# Antibody Fv designs against a bacterial FeoA-like domain

Target, a bacterial ferrous iron transporter FeoA-like domain-containing protein (residues unprefixed): MKSLLEIPAHTTVKIISVSGGKGSRRILAQLGMGIGSMIKIKRNAPFAGPLLIENHGASVAIGRGVAAKIMVEEI

Starting Fv (heavy chain H: and light chain L:, each numbered sequentially): VH: EVQLVESGPGLVKPSETLSLTCTVSRFSISNQAWTWIRQPPGKGLEWIGGIGDAGNTAYSSWAKSRVTISVDTSKNQFSLKLSSVTAADTAVYYCARAGDVSPRGTYSFDLWGQGTLVTVSS VL: DIQMTQSPSSLSASVGDRVTITCQSIKSISSPYVGWYQQKPGKAPKLLIYEASKLQSGVPSRFSGSGSGTDFTLTISSLQPEDFATYYCAGEDRSSGTWTFGQGTKVEIK

Computed backbone of the complex, before any changes:
């Protein structure tokens, strides 16, 4: 189980848990995501670049602080 | 093939600004990430900072207050400005690409310039 | 910034020797974001290993990398004359986007 921030591009993951309380969960819910969601990393660029994911065919940018709190499993 | 070449003054006076340019040939700098690394004489490599394809920057903690890295796509160049230099800033300066070296889209410094010595002396 | 400490700082070895260099970080670093670099005198560094253990194209198979968390290792299984160089680990802190090199390990002829 790894943080979403650690996942390289072109990798599909499943959200397993979200740490950091209700604020982080609310942000995810507003983006249409939650525990059990299957998402794909489209871009996880170097030098604190934007984290871009694909959720149900839609591209979504996630802040790196929130991404660090999302635990995932690769596949 | 693809080449990176550092250019700029080899001698800079204390308190002034060190300014270097990296010219990228045979490859567009757009949609890539670029970095500056330095090496004081007889010492190890020291990462300065980098710039990504979205214009995002990151700098080492010692560099953050003094360094600006920027890209000029019209000249296919990226640059380093380091203000308020002291003798401690004397080093060989390398530009490099933070390239996508992995099928999984991870990054490493896979292309380097030859390096240019900058001496800070009065 | 993440601090990375290499060990040893220098070593003397003979052709044919097995050489092991370690890199230790204060904070855990995910393996995909660790690499190893070789630098010969007067030359720019060259990427050897990416993602802690994967060999860059054109690098001889006598080089290998391993490790995770805070501890990473570069091994040269049978040292060759062209391997006398200085070796650096490097890692990225994904939260800040900052990179750090280890201080280097100089491998010299005995």
């Amino acid at each position: 189980m790894k943080s979403l921030l650690e996942i390289p591009a072109h990798t599909t993951v499943k959200i397993i848990s979200v740490s950091g309380g209700k604020g982080s969960r609310r942000i995810l819910a507003q983006l249409g995501m939650g525990i059990g969601s299957m998402i794909k990393i489209k871009r996880n660029a170097p030098f604190a670049g934007p984290l871009l994911i694909e959720n149900h065919g839609a591209s979504v940018a996630i802040g790196r602080g929130v991404a660090a709190k999302i635990m995932v499993e690769e596949i | 093939e693809v080449q990176l070449v550092e250019s700029g003054p080899g001698l800079v006076k204390p308190s002034e600004t060190l300014s270097l340019t990296c010219t990228v040939s045979r490859f567009s700098i757009s949609n890539q990430a670029w970095t500056w690394i330095r090496q004081p004489p007889g010492k190890g490599l020291e990462w300065i900072g980098g710039i990504g394809d979205a214009g995002n920057t990151a700098y080492s903690s010692w560099a953050k207050s003094r360094v600006t890295i920027s890209v000029d796509t019209s000249k296919n160049q990226f640059s380093l400005k380091l203000s308020s230099v002291t003798a401690a800033d004397t080093a060989v300066y390398y530009c490099a690409r933070a390239g996508d070296v992995s099928p999984r889209g991870t990054y490493s410094f896979d292309l380097w310039g030859q390096g240019t010595l900058v001496t800070v002396s009065s | 910034d993440i601090q990375m400490t290499q060990s040893p700082s220098s070593l003397s070895a003979s052709v044919g020797d097995r050489v092991t260099i370690t890199c230790q970080s204060i904070k855990s670093i995910s393996s995909p974001y660790v690499g190893w670099y070789q630098q010969k005198p007067g030359k720019a560094p060259k990427l050897l290993i990416y993602e802690a253990s994967k060999l860059q194209s054109g690098v001889p198979s006598r080089f290998s990398g391993s490790g995770s968390g805070t501890d990473f290792t570069l091994t040269i299984s049978s040292l060759q004359p062209e391997d006398f160089a200085t070796y650096y680990c490097a890692g990225e802190d994904r939260s800040s986007g900052t990179w750090t090199f280890g201080q280097g390990t100089k491998v010299e002829i005995k």

All structures here were predicted, and the binding outcomes were computed from them rather than measured.

## 1. H:Y107S, L:S30H, L:R94N, L:G97L

H:Y107 packed against target A45 and P46, L:S30 met E6, and L:G97 grazed F47 and A48. L:R94 hydrogen-bonded to L5, N44 and R64. Computed binding went down, so the starting Fv remained the parent sequence.

The pose shifted. H:S107 bonded to the N44 backbone, L:H30 bonded to E6 and L:L97 reached A48, but L:N94 made no lasting contact. Losing the arginine's network may have outweighed these gains.

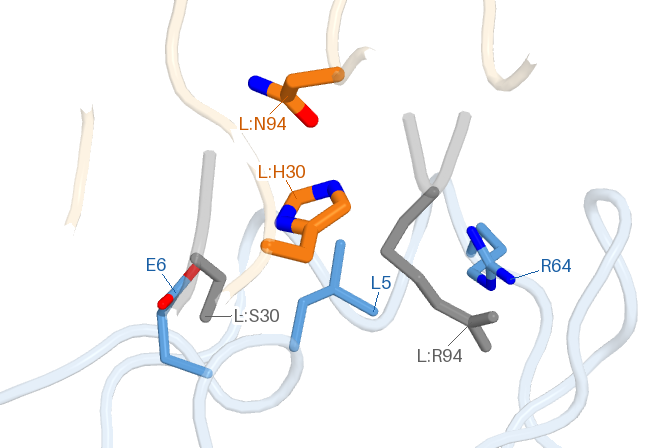
L:R94N and L:S30H near L5, E6 and R64, with the parent laid onto the new pose (old side chains gray, new orange, target blue). Dashes in these pictures mark polar contacts in a single prediction; some don't hold up in repeat predictions, and the text doesn't count them.

## 2. H:A33G, L:S95R

H:A33, in CDR-H1, rested on P46 and F47, while L:S95, in CDR-L3, only brushed L5 and R64. The pair gave a predicted gain and was carried forward.

H:G33 made little contact, but L:R95 packed on L5, and L:E92 formed a salt bridge with R64. The arginine's long aliphatic stem plausibly suited the leucine, though neither mutation was tested alone.

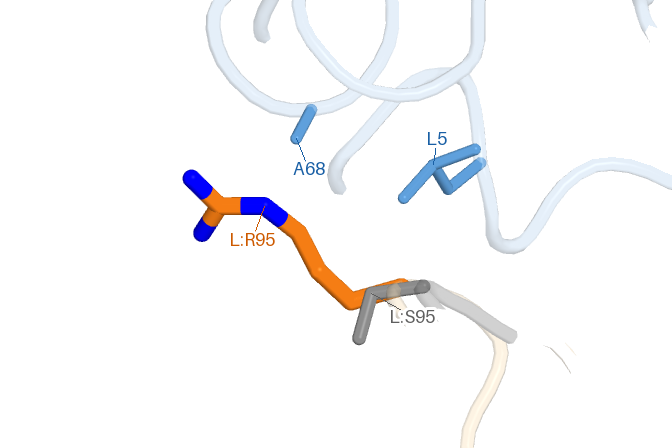
L:S95R beside target L5 and A68.

## 3. H:D100E, H:S102D, H:R104H, H:T106I

In CDR-H3, H:D100 and H:S102 had no steady contacts. H:R104 lay against P8 and A9, and H:T106 against P8. The design was computed to be favorable and became the parent sequence.

H:E100 formed a salt bridge with R43 and packed on P46, perhaps thanks to its extra methylene. H:D102 skimmed H10, while H:H104 and H:I106 disengaged. Elsewhere, H:Y107 bonded to R64, and L:Y33 moved from E6 to N44. Credit belonged to the set as a whole.

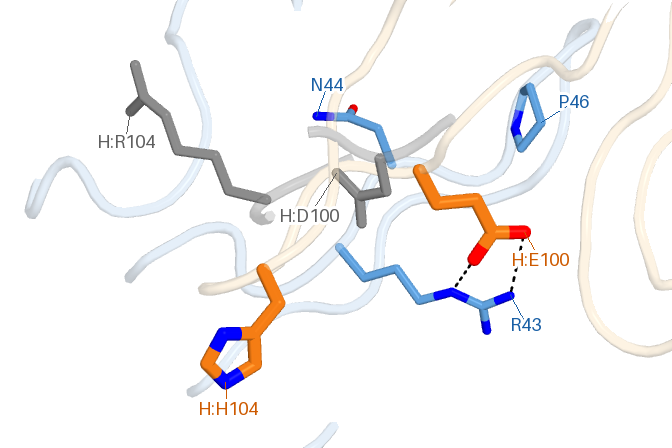
H:R104H and H:D100E with R43, N44 and P46, the parent laid onto the new pose.

## 4. H:T57A, H:V101G

H:T57 lay at the edge of F47, and H:V101 packed on A9. The result was a predicted loss, and both mutations were dropped.

H:A57 remained peripheral and H:G101 lost contact. H:T35 reached F47, but H:Y107 let go of N44 and R64, suggesting a disturbed CDR-H3.

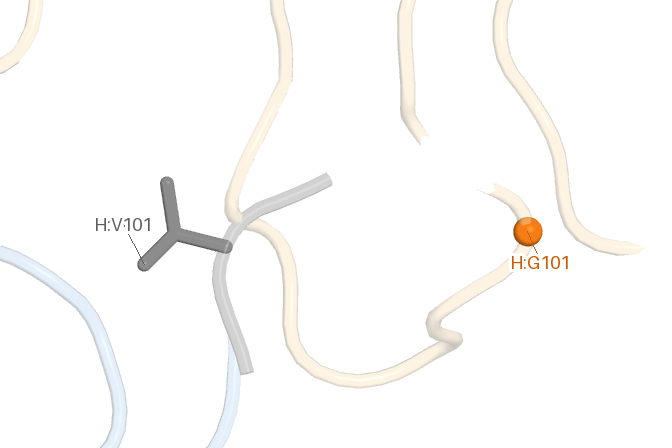
H:V101G, with the parent laid onto the new pose and no target residue close enough to draw.

## 5. H:V101G

This design changed only the valine that touched A9. Computed binding fell, and the parent sequence stood.

The glycine made no stable contact, and L:Y33 stopped packing on N44. This mutation could therefore explain the previous loss, possibly by making the loop too flexible.

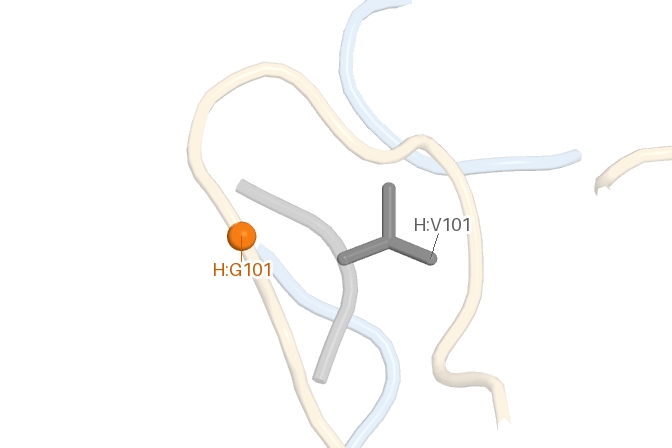
H:V101G alone, with the parent laid onto the new pose and no target residue in range.

## 6. H:G50V, H:V101P, L:S30K, L:E92V

H:G50 grazed F47, H:V101 touched A9, L:S30 hydrogen-bonded to E6, and L:E92 paired with R64. The combination was predicted to be very harmful and was discarded.

No reliable pose emerged. Removing a salt bridge, crowding F47 or kinking CDR-H3 could each have contributed.

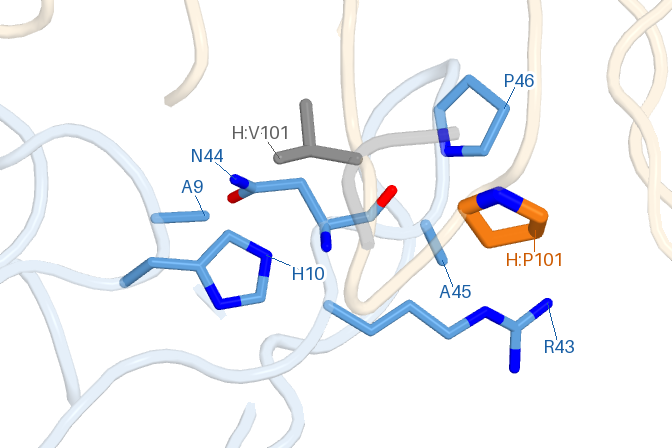
H:V101P laid onto the parent's pose, near A9, H10, R43, N44, A45 and P46.

## 7. H:D53P, H:P103N

H:D53, in CDR-H2, formed a salt bridge with R43, whereas H:P103 hardly reached H10. A large predicted loss left the parent sequence unchanged.

H:P53 packed on P46 but could not pair with R43, and H:N103 stayed marginal. The missing charge was a likely cause, although both proline changes could also have altered loop shape.

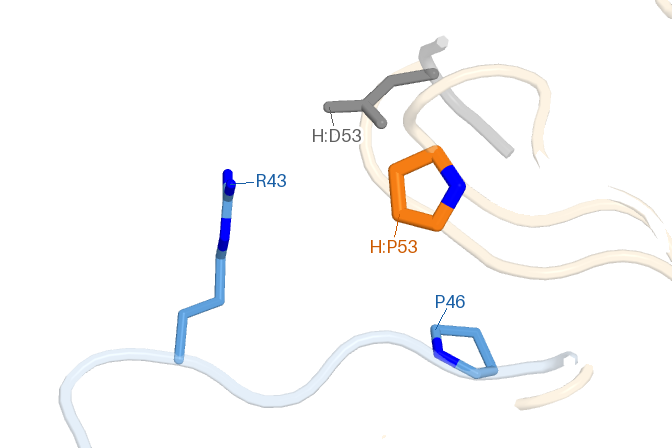
H:D53P beside R43 and P46.

## 8. H:S108E

H:S108, in CDR-H3, had no lasting contact with the target. Computed binding went up, and the mutation joined the parent sequence.

The glutamate made no steady contact either. However, the H:E100 backbone bonded to R43, L:I29 packed on L5, and L:Y33 packed on P8. The benefit appeared indirect, perhaps through loop positioning or attraction to nearby basic residues.

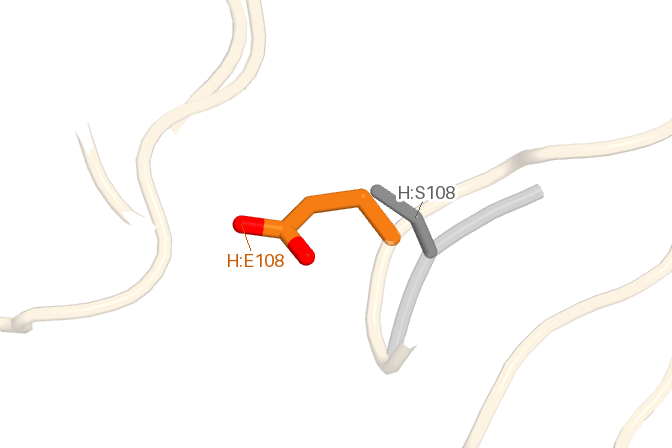
H:S108E, with no target residue near enough to draw.

## 9. L:P32I, L:S96Y

L:P32, in CDR-L1, sat against E6 and P8, and L:S96 brushed A48. The design was computed to be strongly unfavorable and was set aside.

L:I32 kept only P8, and L:Y96 added little. Despite some new heavy-chain contacts, the bonds from H:E100 to R43 and H:Y107 to R64 disappeared. The proline may have been holding its loop in shape.

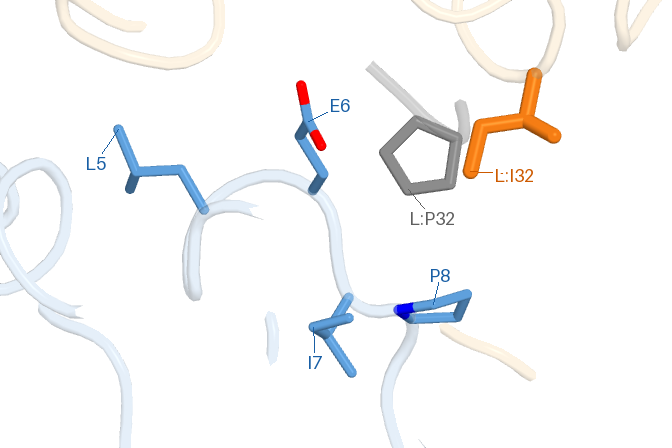
L:P32I with L5, E6, I7 and P8.

## 10. L:P32F

The same proline, packed on E6 and P8, was now mutated alone. Computed binding dropped sharply, and proline was retained.

L:F32 also touched only P8, and the contacts gained in design 8 were lost. Both larger hydrophobic replacements gave up E6, suggesting that proline's compact, rigid ring mattered more than added surface.

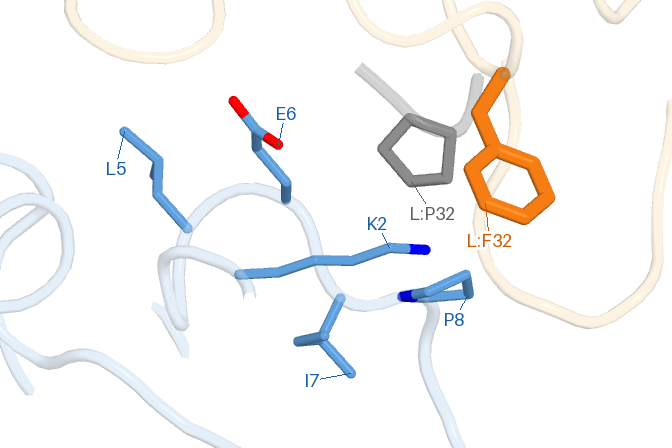
L:P32F with K2, L5, E6, I7 and P8.

## 11. L:S30H

In the current parent sequence, L:S30 only skimmed L5 and E6. Histidine was predicted to be harmful and was not kept.

It packed on E6, but neighboring L:I29 lost L5. The ring may have displaced a more useful hydrophobic contact.

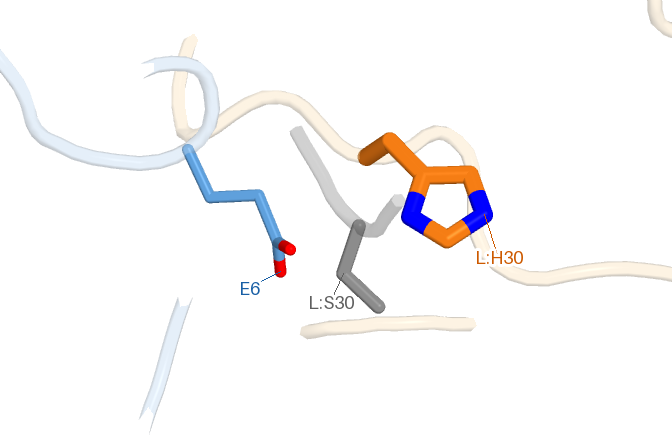
L:S30H beside E6.

## 12. H:G50L

H:G50, in CDR-H2, lay just at the margin of F47. The mutation brought a large predicted loss and was rejected.

H:L50 packed on F47, but the pose shifted. H:W47 and H:A58 lost that ring, and H:N56 lost its bond to the P46 backbone. Leucine probably filled space the phenylalanine needed, which would also fit the valine in design 6.

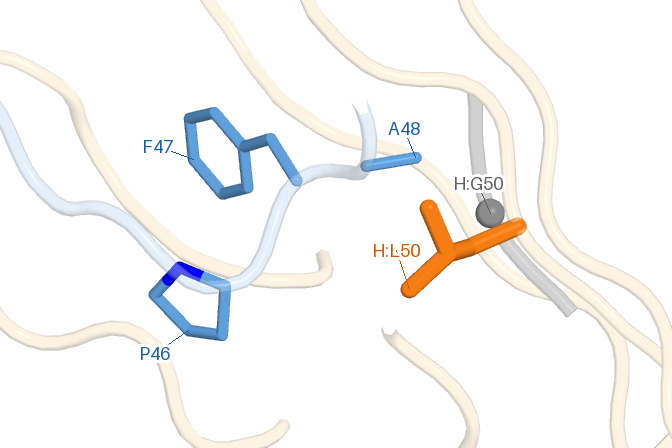
H:G50L against P46, F47 and A48.

## 13. H:D53Y, H:T57A, H:P103S, L:R94Y

H:D53 paired with R43, H:T57 grazed F47, and H:P103 grazed H10. L:R94 bonded to L5, N44 and R64. Computed binding went far down, so the parent sequence stayed.

H:Y53 packed on R43, A45 and P46 and bonded to the target backbone, but the salt bridge was gone. H:S103 bonded to H10, and H:A57 changed little. L:Y94 held N44 and R64 but lost the L5 backbone bond, while L:I29 and L:R95 also left L5. Aromatic packing apparently did not compensate, though no single cause was isolated.

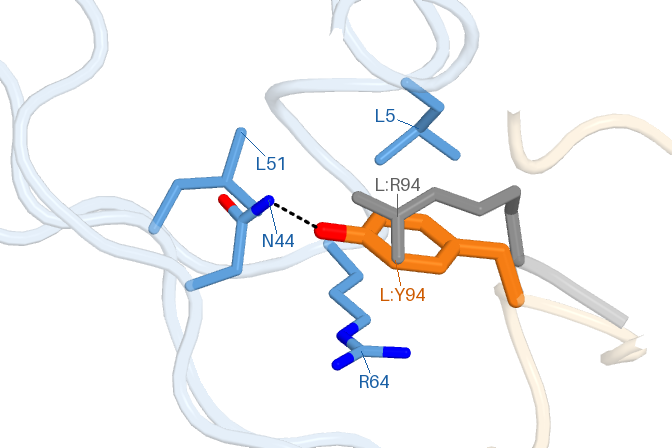
L:R94Y among L5, N44, L51 and R64.

## 14. H:V101W

By now, H:V101 made only a glancing contact with R43. Tryptophan was predicted to be harmless but no better, so valine was kept.

The new ring found no steady partner. Together with the glycine result, this suggested that the position tolerated bulk better than flexibility.

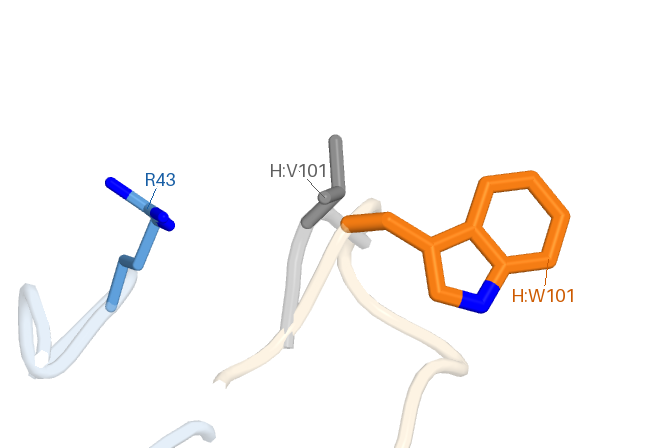
H:V101W near R43.

## 15. H:A98W, H:G99S, L:Y33P, L:R94Y

H:A98 packed on F47, and H:G99 brushed P46. L:Y33 engaged P8, A9 and N44, while L:R94 held L5, N44 and R64. The set was computed to be highly unfavorable and was abandoned.

The complex could not be placed with confidence. Tryptophan may have crowded F47 just as both light-chain partners of N44 were altered.

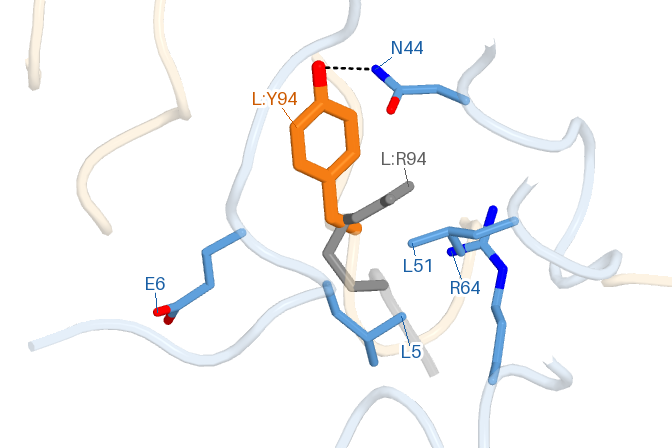
L:R94Y with L5, E6, N44, L51 and R64.

## 16. H:G52L, H:E100S, H:P103D, L:Y33D

H:G52 bordered P46 and F47, H:E100 bonded to H10 and R43, and H:P103 skimmed H10. L:Y33 spanned P8, A9 and N44. The predicted loss was large, and none of the mutations was kept.

H:L52 touched P46 in a shifted pose, H:S100 and H:D103 were disengaged, and L:D33 scarcely reached N44. The H:D53 salt bridge and H:N56 backbone bonds also broke. Shortened contact residues and added bulk beside P46 probably both played a part.

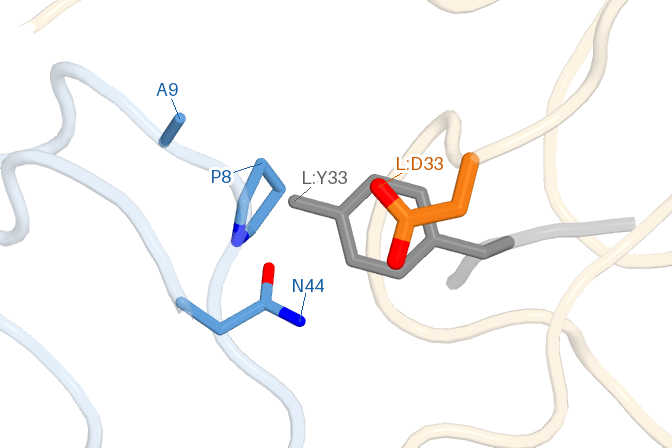
L:Y33D with P8, A9 and N44.

## 17. H:G99L

H:G99, near the start of CDR-H3, lightly touched P46. Leucine was predicted to be very harmful, and the parent sequence was retained.

It made no stable contact, while H:E100 lost its bond to R43 and H:Y107 lost N44 and R64. The loop may have needed glycine's small size or backbone freedom.

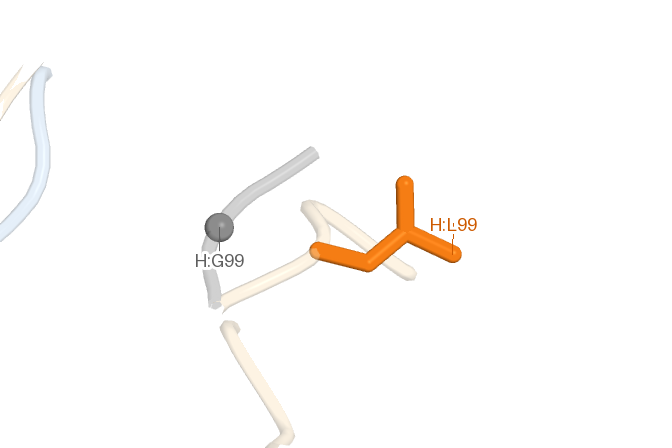
H:G99L, with the parent laid onto the new pose and no target residue close enough to show.

## Final design

Design 8 was the best overall, with a confidently modelled interface and far better predicted binding than the start. It carried H:A33G, H:D100E, H:S102D, H:R104H, H:T106I, H:S108E and L:S95R.

Final sequence: VH: EVQLVESGPGLVKPSETLSLTCTVSRFSISNQGWTWIRQPPGKGLEWIGGIGDAGNTAYSSWAKSRVTISVDTSKNQFSLKLSSVTAADTAVYYCARAGEVDPHGIYEFDLWGQGTLVTVSS VL: DIQMTQSPSSLSASVGDRVTITCQSIKSISSPYVGWYQQKPGKAPKLLIYEASKLQSGVPSRFSGSGSGTDFTLTISSLQPEDFATYYCAGEDRRSGTWTFGQGTKVEIK

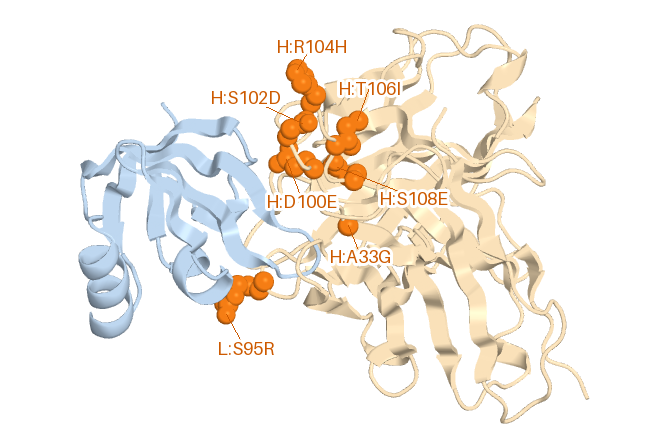
The final complex, with the target pale blue, the binder pale orange and mutated side chains as orange spheres.

## What the target wants

The predictions favored a roomy pocket for target F47, lined by H:T35, H:W47, H:A58, H:A98 and L:W99, with H:N56 bonding to the P46 and F47 backbone. Glycine at H:50 appeared to keep that pocket open.

The target's basic residues were best met by acids, with H:D53 at R43 and L:E92 at R64. H:E100 bonded to H10 and R43, and H:E108 seemed to help indirectly. N44 was served by side chains that could pack or hydrogen-bond, namely H:Y107, L:Y33 and L:R94. The stretch from L5 to P8 favored packing by L:I29, L:P32 and the long stems of L:R94 and L:R95.

The predictions argued against bulk at H:50, H:99 and L:30, glycine at H:101, and large replacements for L:P32. Designs that removed the acids at H:53 or L:92, or replaced L:Y33 or L:R94, also fared worse, although these changes were only tested in combinations.